Researcher: Which surface does this 70-residue minibinder cover on its target, a DUF192 domain-containing protein from a Micrarchaeota archaeon?
Target: MQCASILKNDRILWTALAAKTLFEKARGLMFRAKAIPLLFDFGRDGSRANAIHSIFCPVFDAVFLNERKRVVCIMENVKPFQLLLYSQKPCRFLIELPQGESRKVKMGDSLRWG
Starting binder: EFYKYTSEETKEGMKNFEKEFKEIKTDKKLPEQLRMIYEIIKEAMAKNGDKFSPEQKEFFKKFKKLVESQ

Modeller: A largely hydrophobic one. The binder's second helix lies against the target's helical Leu22, Phe23 and Ala26 and loop residues Met30 and Phe31. Its third helix meets target Ile55, Phe56 and Phe81, and its first meets Leu83 and Leu84. All structures and binding changes here are computed, not observed. Each design is compared with the template, the best so far.

Researcher: How would you characterise the impact of Glu1→Phe/Glu23→Phe?

Modeller: The predicted bound state is essentially unaltered, so the template stays. Binder residue 1 remains peripheral. On the first helix, Glu23 only grazes target Arg48, whereas the new ring rests against Arg48 and Leu84, to no evident benefit.

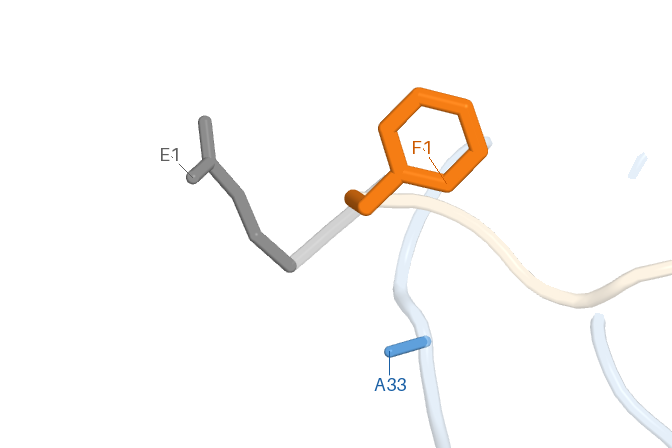
Glu1→Phe near target Ala33, with the old side chain gray, the new one orange and target residues blue. Throughout, dashed lines are the polar contacts of just the one model drawn; a bond that most other predictions lack is treated as absent in the text.

Researcher: Is binding diminished with Tyr3→Phe/Ile24→Leu/Ala44→Glu?

Modeller: No, predicted binding is about level, and the template stands. Binder Phe3 adds target Cys57 to its Pro58 contact, and Leu24 adds Leu84 to Leu83. Binder Glu44 stays against target Phe31 and forms a salt bridge with Arg27. Extra contacts need not improve a design.

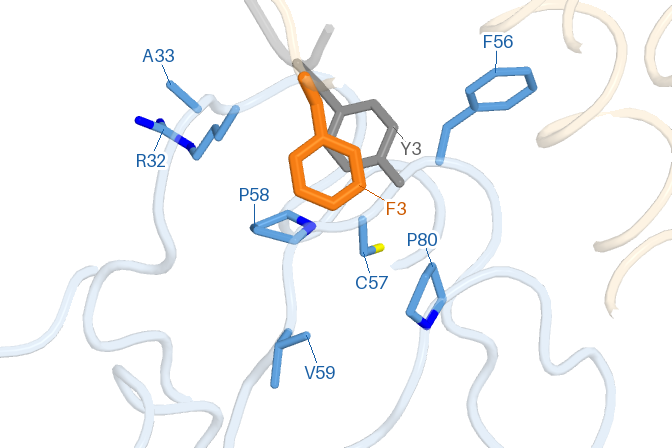
Tyr3→Phe beside target Cys57 and Pro58.

Researcher: Does Tyr3→Asn/Lys29→Ala/Ile37→Phe bind less well than the template?

Modeller: Yes, far less well by prediction, so it is dropped. No reliable placement emerges, leaving no new contacts to read. In the template, binder Tyr3 touches target Pro58, Lys29 has no stable partner, and Ile37 nestles among target Met30, His53 and Ile55. A bulky ring might not fit there, but that is inference.

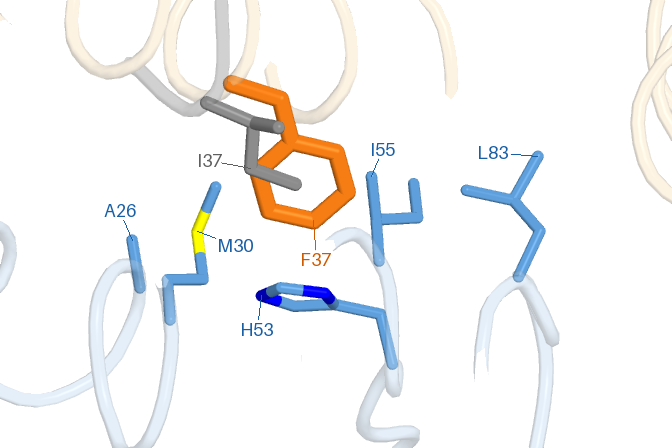
Ile37→Phe with target Met30, His53 and Ile55.

Researcher: What's Leu34→Tyr/Ile40→Arg/Phe59→Ala likely to do to binding?

Modeller: Likely diminish it greatly, so the template holds. Binder Ile40 spans target Phe23, Ala26, Arg27, Met30 and Phe31, while arginine keeps only Phe23; its charge plausibly suits this greasy patch poorly. Binder Ala59 gives up target Ile55 and Phe56. Binder Tyr34 gains hydrogen bonds to the backbone of target Ile52 and Leu83, without rescuing the set.

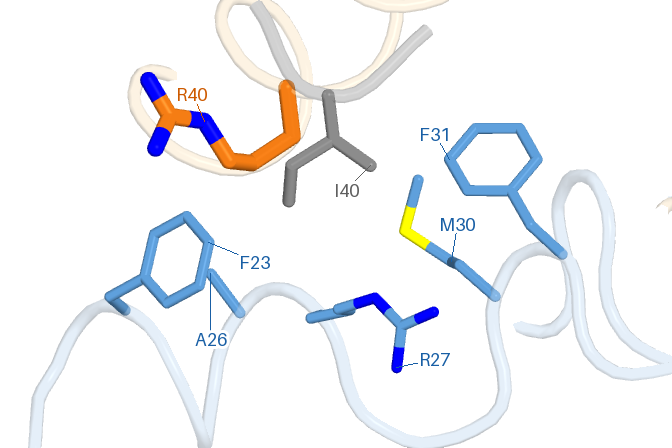
Ile40→Arg among target Phe23, Ala26, Arg27, Met30 and Phe31.

Researcher: How does Tyr3→Phe/Glu20→Ser affect the bound state?

Modeller: Its computed stability hardly moves, and neither swap is kept. Binder Phe3 leaves target Pro58 this time. Glu20, on the first helix, hydrogen-bonds to the backbone of target Leu83 and Leu84, while serine simply touches Leu83. Those bonds appear dispensable.

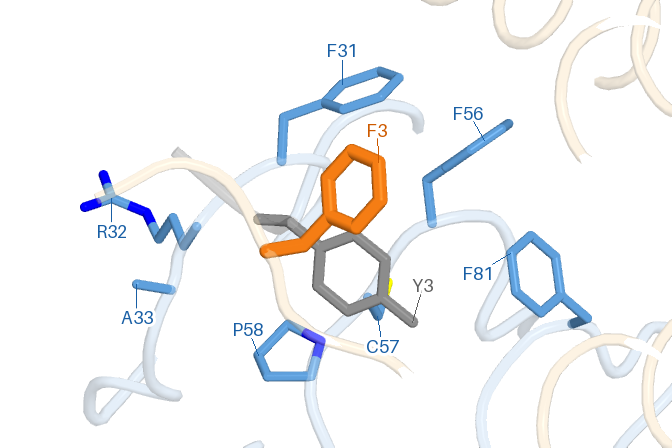
Tyr3→Phe with target Arg32, Ala33 and Pro58.

Researcher: Is binding weakened by Phe2→Leu/Ile41→His?

Modeller: Yes, predicted binding falls sharply, and we keep the template. Binder Leu2 still touches target Phe31. His41, on the second helix, retains target Phe31 and Phe56 but loses Met30. A polar ring between hydrophobic ones may be costly, though losing the aromatic at binder position 2 could also matter.

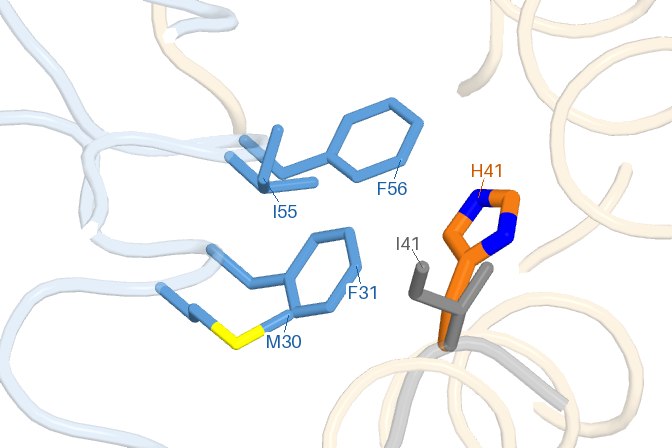
Ile41→His with target Met30, Phe31 and Phe56.

Researcher: Does Ile41→Val/Ala44→Lys bind less well?

Modeller: No, it is predicted to bind better and becomes the template. Binder Val41 also loses target Met30, so that loss alone is unlikely to explain the histidine result. Valine stays nonpolar against target Phe31 and Phe56. Binder Lys44 touches Phe31 as alanine does, perhaps offering more surface with its long hydrocarbon stem. Binder Ile24 also gains target Leu84. Neither swap can be credited separately.

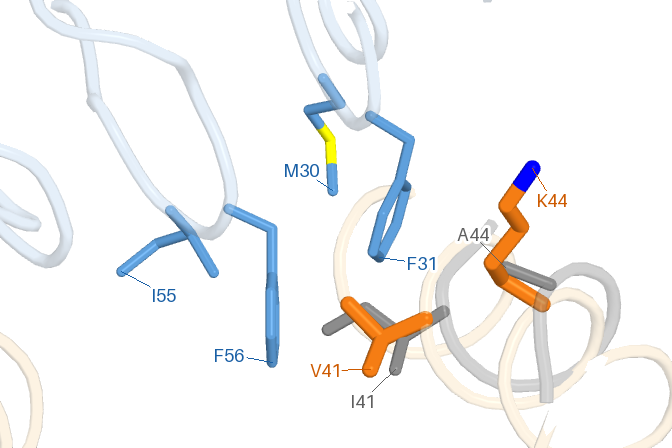
Ile41→Val/Ala44→Lys near target Phe31 and Phe56.

Researcher: What should Tyr5→Phe/Gln56→Met do?

Modeller: It is expected to enhance binding, and both swaps carry forward. In the binder's opening loop, Phe5 gives up tyrosine's hydrogen bonds to the backbone of target Phe56 and Cys57, yet still touches both, plus Pro80 and Phe81. Binder Met56, on the third helix, meets target Phe56 as glutamine does. Both swaps remove polar groups from a hydrophobic area, which may explain the gain.

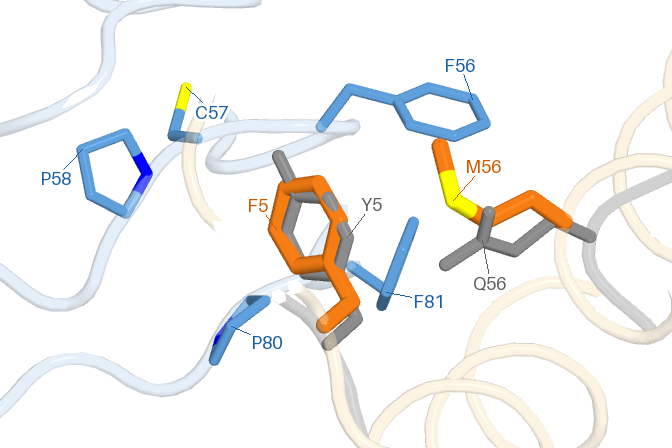
Tyr5→Phe/Gln56→Met with target Phe56, Cys57, Pro80 and Phe81.

Researcher: How would you describe the effect of Glu20→His/Asp27→Tyr?

Modeller: The modelled complex is about as stable, so the template is unchanged. Binder His20 still lies against target Leu83 and Leu84, keeping the backbone hydrogen bond to Leu83 only. In the binder's loop, Tyr27 forfeits aspartate's salt bridge with target Arg48 and finds no lasting partner. That bridge seems inessential.

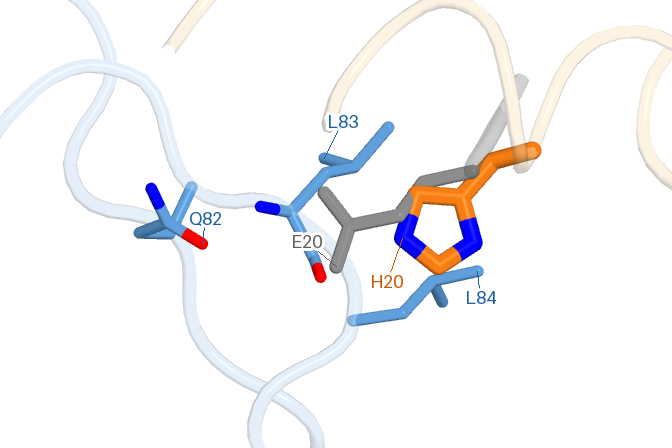
Glu20→His beside target Gln82, Leu83 and Leu84.

Researcher: Is binding reduced with Glu9→Val/Ile24→Thr?

Modeller: Yes, greatly in the prediction, and the pair is discarded. Binder Val9 adds target Phe81 to its Pro80 contact. Binder Ile24 covers target Leu83 and Leu84, but the smaller, polar threonine only skims Leu84 and Arg48. Uncovering those leucines is a plausible cause.

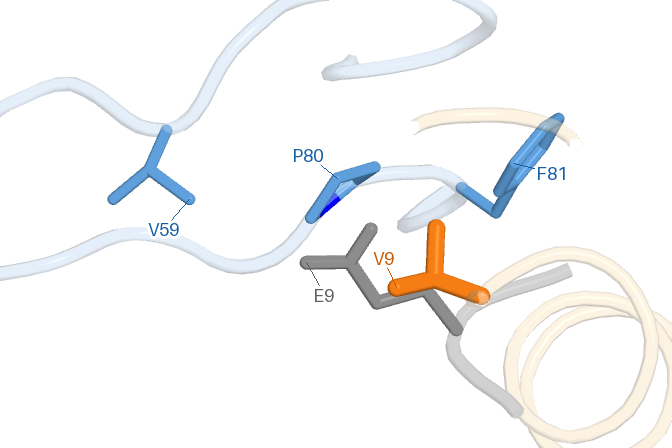
Glu9→Val near target Val59, Pro80 and Phe81.

Researcher: Does Ile24→Glu/Ile40→Val bind less well than the template?

Modeller: Yes, it is predicted to be weaker and is set aside. Binder Glu24 trades both target leucines for a salt bridge with Arg48, and the shorter Val40 no longer reaches target Ala26. Either loss of nonpolar contact could contribute.

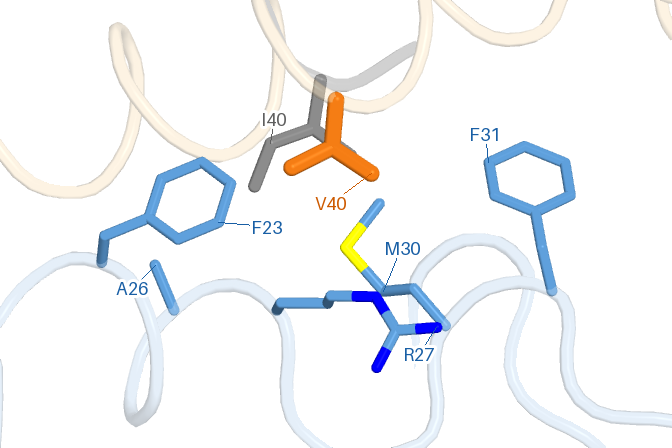
Ile40→Val with target Phe23, Ala26, Arg27, Met30 and Phe31.

Researcher: What's Phe5→Ile/Phe52→Tyr likely to do?

Modeller: Likely weaken binding severely, so both phenylalanines stay. Binder Ile5 loses target Cys57. Tyr52, in the loop before the third helix, keeps target Phe31 but loses Phe56. Binder Tyr3 also loses a backbone hydrogen bond with target Arg32. Position 5 may need a flat ring, or the added hydroxyl at 52 may fit poorly.

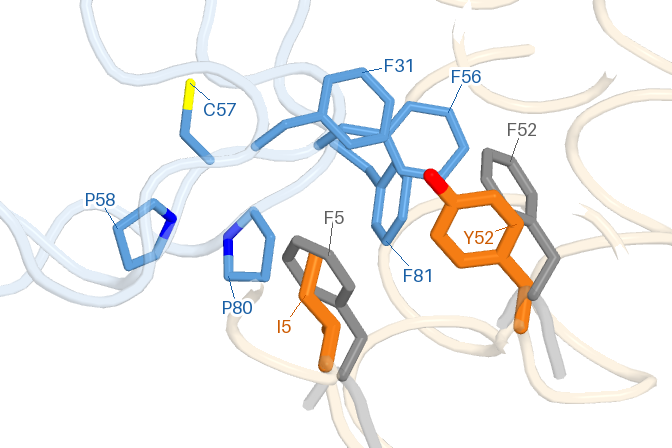
Phe5→Ile/Phe52→Tyr with target Phe31, Phe56, Cys57, Pro80 and Phe81.

Researcher: What is the impact of Thr10→Ala/Phe17→Trp/Glu20→His/Phe59→Ala on the bound state?

Modeller: It is stabilised in the prediction, making this the template. On the first helix, Trp17 keeps target Ile55 and Leu83, adds Phe81 and hydrogen-bonds to its backbone, which phenylalanine's side chain cannot do. Binder Ala10 still touches target Phe81, and His20 stays against the leucines without hydrogen bonds. Binder Ala59 releases target Ile55. It may leave room for the tryptophan, though no swap is isolated.

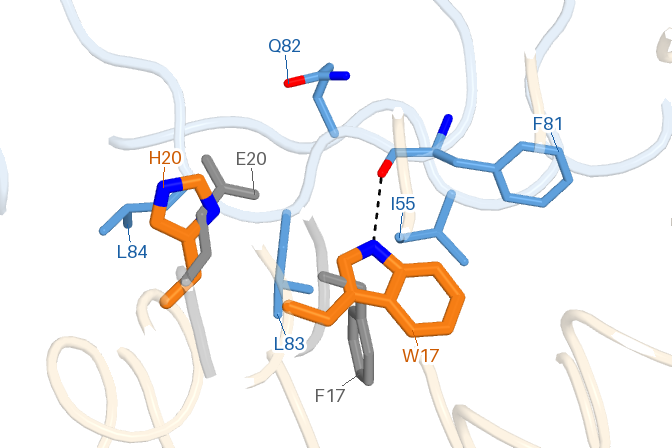
Phe17→Trp/Glu20→His with target Ile55, Phe81, Leu83 and Leu84.

Researcher: Is binding diminished with Glu1→Pro/Phe2→Leu/Ile37→Glu/Lys44→Glu?

Modeller: Yes, the predicted drop is large, and nothing is kept. Binder Glu37 hydrogen-bonds to target His53 but abandons Met30 and Ile55, so a charge in this nonpolar site is a suspect. Binder Pro1 stays peripheral, and Leu2 and Glu44 still touch target Phe31. Leu2 also features in an earlier large drop, so it may share the blame.

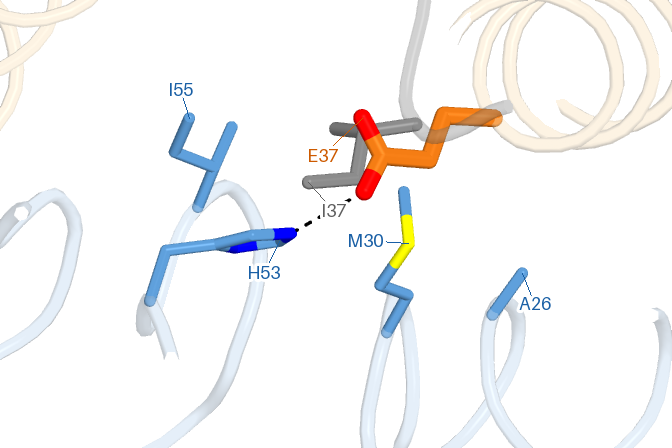
Ile37→Glu with target Met30, His53 and Ile55.

Researcher: Does Glu1→Arg/Leu30→Phe/Leu34→Trp bind less well?

Modeller: Yes, much less well in the model, so the template remains. Binder Arg1 stays at the fringe. On the second helix, Phe30 touches target Ala51 as leucine does, and Trp34 makes fuller contact with target Leu83. Binder Ile40 loses target Ala26, and Met56 loses Phe31. Neighbouring large rings might crowd each other, but the contacts give no clear explanation.

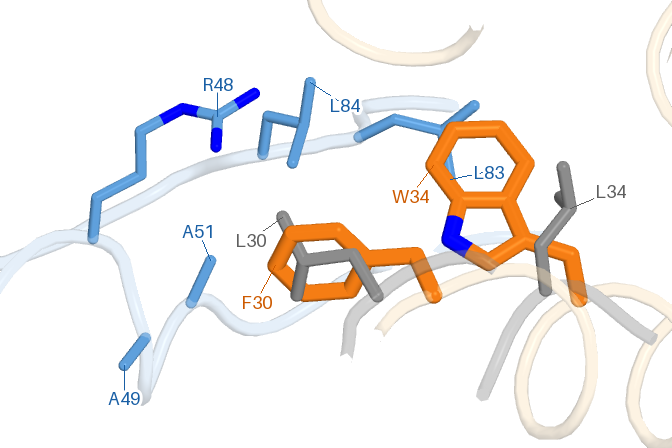
Leu30→Phe/Leu34→Trp near target Ala51, Leu83 and Leu84.

Researcher: What would you expect from Phe21→Trp/Glu32→Met/Val41→Ala/Ala59→Arg?

Modeller: Much weaker predicted binding, so none is adopted. Binder Trp21 loses phenylalanine's contact with target Leu83, and Met32 loses a glancing one with Leu22. Binder Ala41 still meets target Phe31 and Phe56 but offers less surface, while Arg59 brings a charge beside target Phe56 and Phe81. Several of these could hurt.

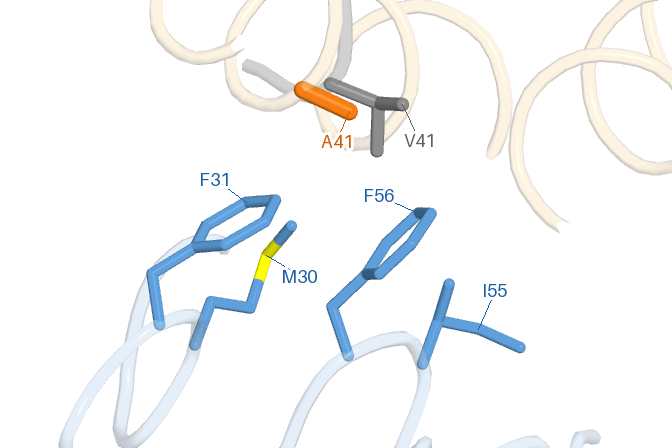
Val41→Ala with target Phe31 and Phe56.

Researcher: How does Ile37→Leu/Ile40→Gln/Met56→Ile affect the bound state?

Modeller: It is strongly destabilised by prediction, and the template stays. Binder Leu37 keeps isoleucine's partners. Binder Gln40 hydrogen-bonds to the backbone of target Phe23 but loses Ala26 and Phe31, and Ile56 exchanges target Phe31 for Phe81. Lost nonpolar coverage at position 40 would fit the arginine and valine designs too.

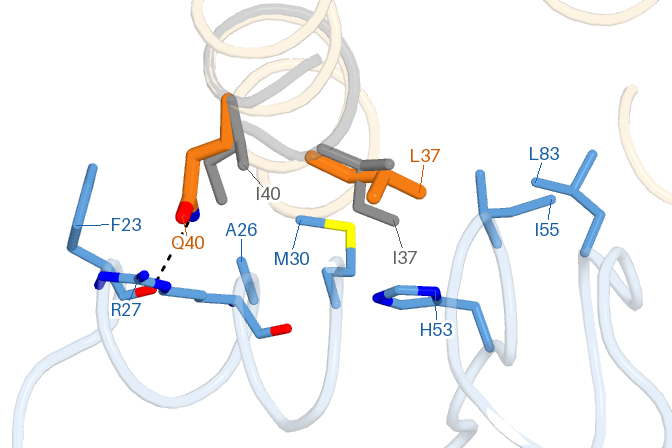
Ile40→Gln/Ile37→Leu with target Phe23, Ala26, Met30, His53 and Ile55.

Researcher: Is binding diminished with Lys29→Tyr/Leu30→Phe/Gln33→Met?

Modeller: No, it is predicted to be enhanced, and all three are kept. At the start of the second helix, Tyr29 lies against target Arg44 and Ala49, where lysine has no stable partner. Binder Phe30 now reaches beyond target Ala51 to Ile52, Leu83 and Leu84. Binder Met33 contacts target Ala26, whereas glutamine only brushes Ala51. Together they seem to extend the hydrophobic interface. Phe30 fares differently alongside Trp34 and Arg1, so its value probably depends on context.

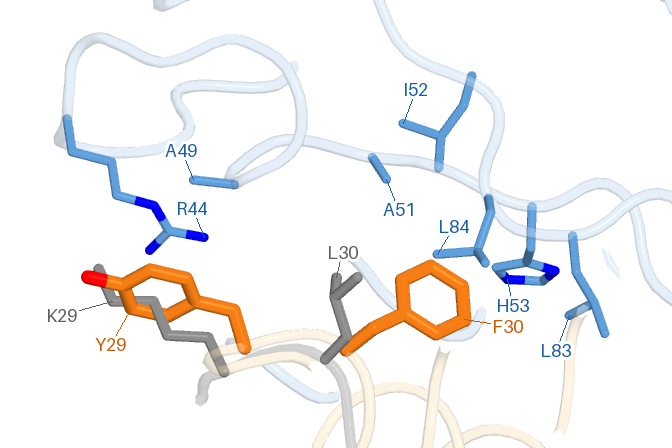
Leu30→Phe/Lys29→Tyr with target Arg44, Ala49, Ala51, Ile52, Leu83 and Leu84.

Researcher: Which design is best overall?

Modeller: That one, with a confidently modelled interface and far better predicted binding than the start. It carries Tyr5→Phe/Thr10→Ala/Phe17→Trp/Glu20→His/Lys29→Tyr/Leu30→Phe/Gln33→Met/Ile41→Val/Ala44→Lys/Gln56→Met/Phe59→Ala.
Final binder: EFYKFTSEEAKEGMKNWEKHFKEIKTDKYFPEMLRMIYEIVKEKMAKNGDKFSPEMKEAFKKFKKLVESQ

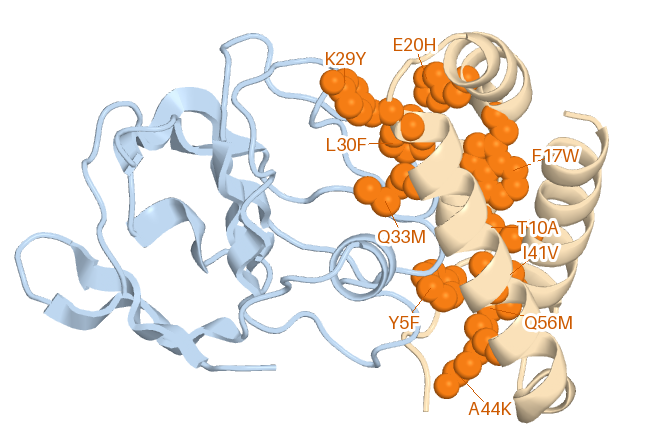
The whole final complex, with the target pale blue, the binder pale orange and side chains that differ from the start as orange spheres.

Researcher: So what does this target want from a binder?

Modeller: The predictions favor broad, well-fitted hydrophobic coverage, though the swaps come in groups and individual preferences are inferred. On the binder's second helix, they favor isoleucine at 37 and 40 and valine at 41, covering the target from Phe23 to Phe31 along with Ile55 and Phe56. Tyr29, Phe30 and Met33 extend that face.

Around target Phe31, Phe56 and Phe81, they favor phenylalanine at binder positions 2, 5 and 52, methionine at 56, and tryptophan at 17 paired with alanine at 59. Target Leu83 and Leu84 appear best served by binder Phe21 and isoleucine or leucine at 24. Binder position 20 is more tolerant.

The predictions argue against polar or charged side chains at binder positions 24, 37, 40 and 41, and against large rings at 34 and 37. Above all, they disfavor trading nonpolar coverage at those central sites for a hydrogen bond or salt bridge.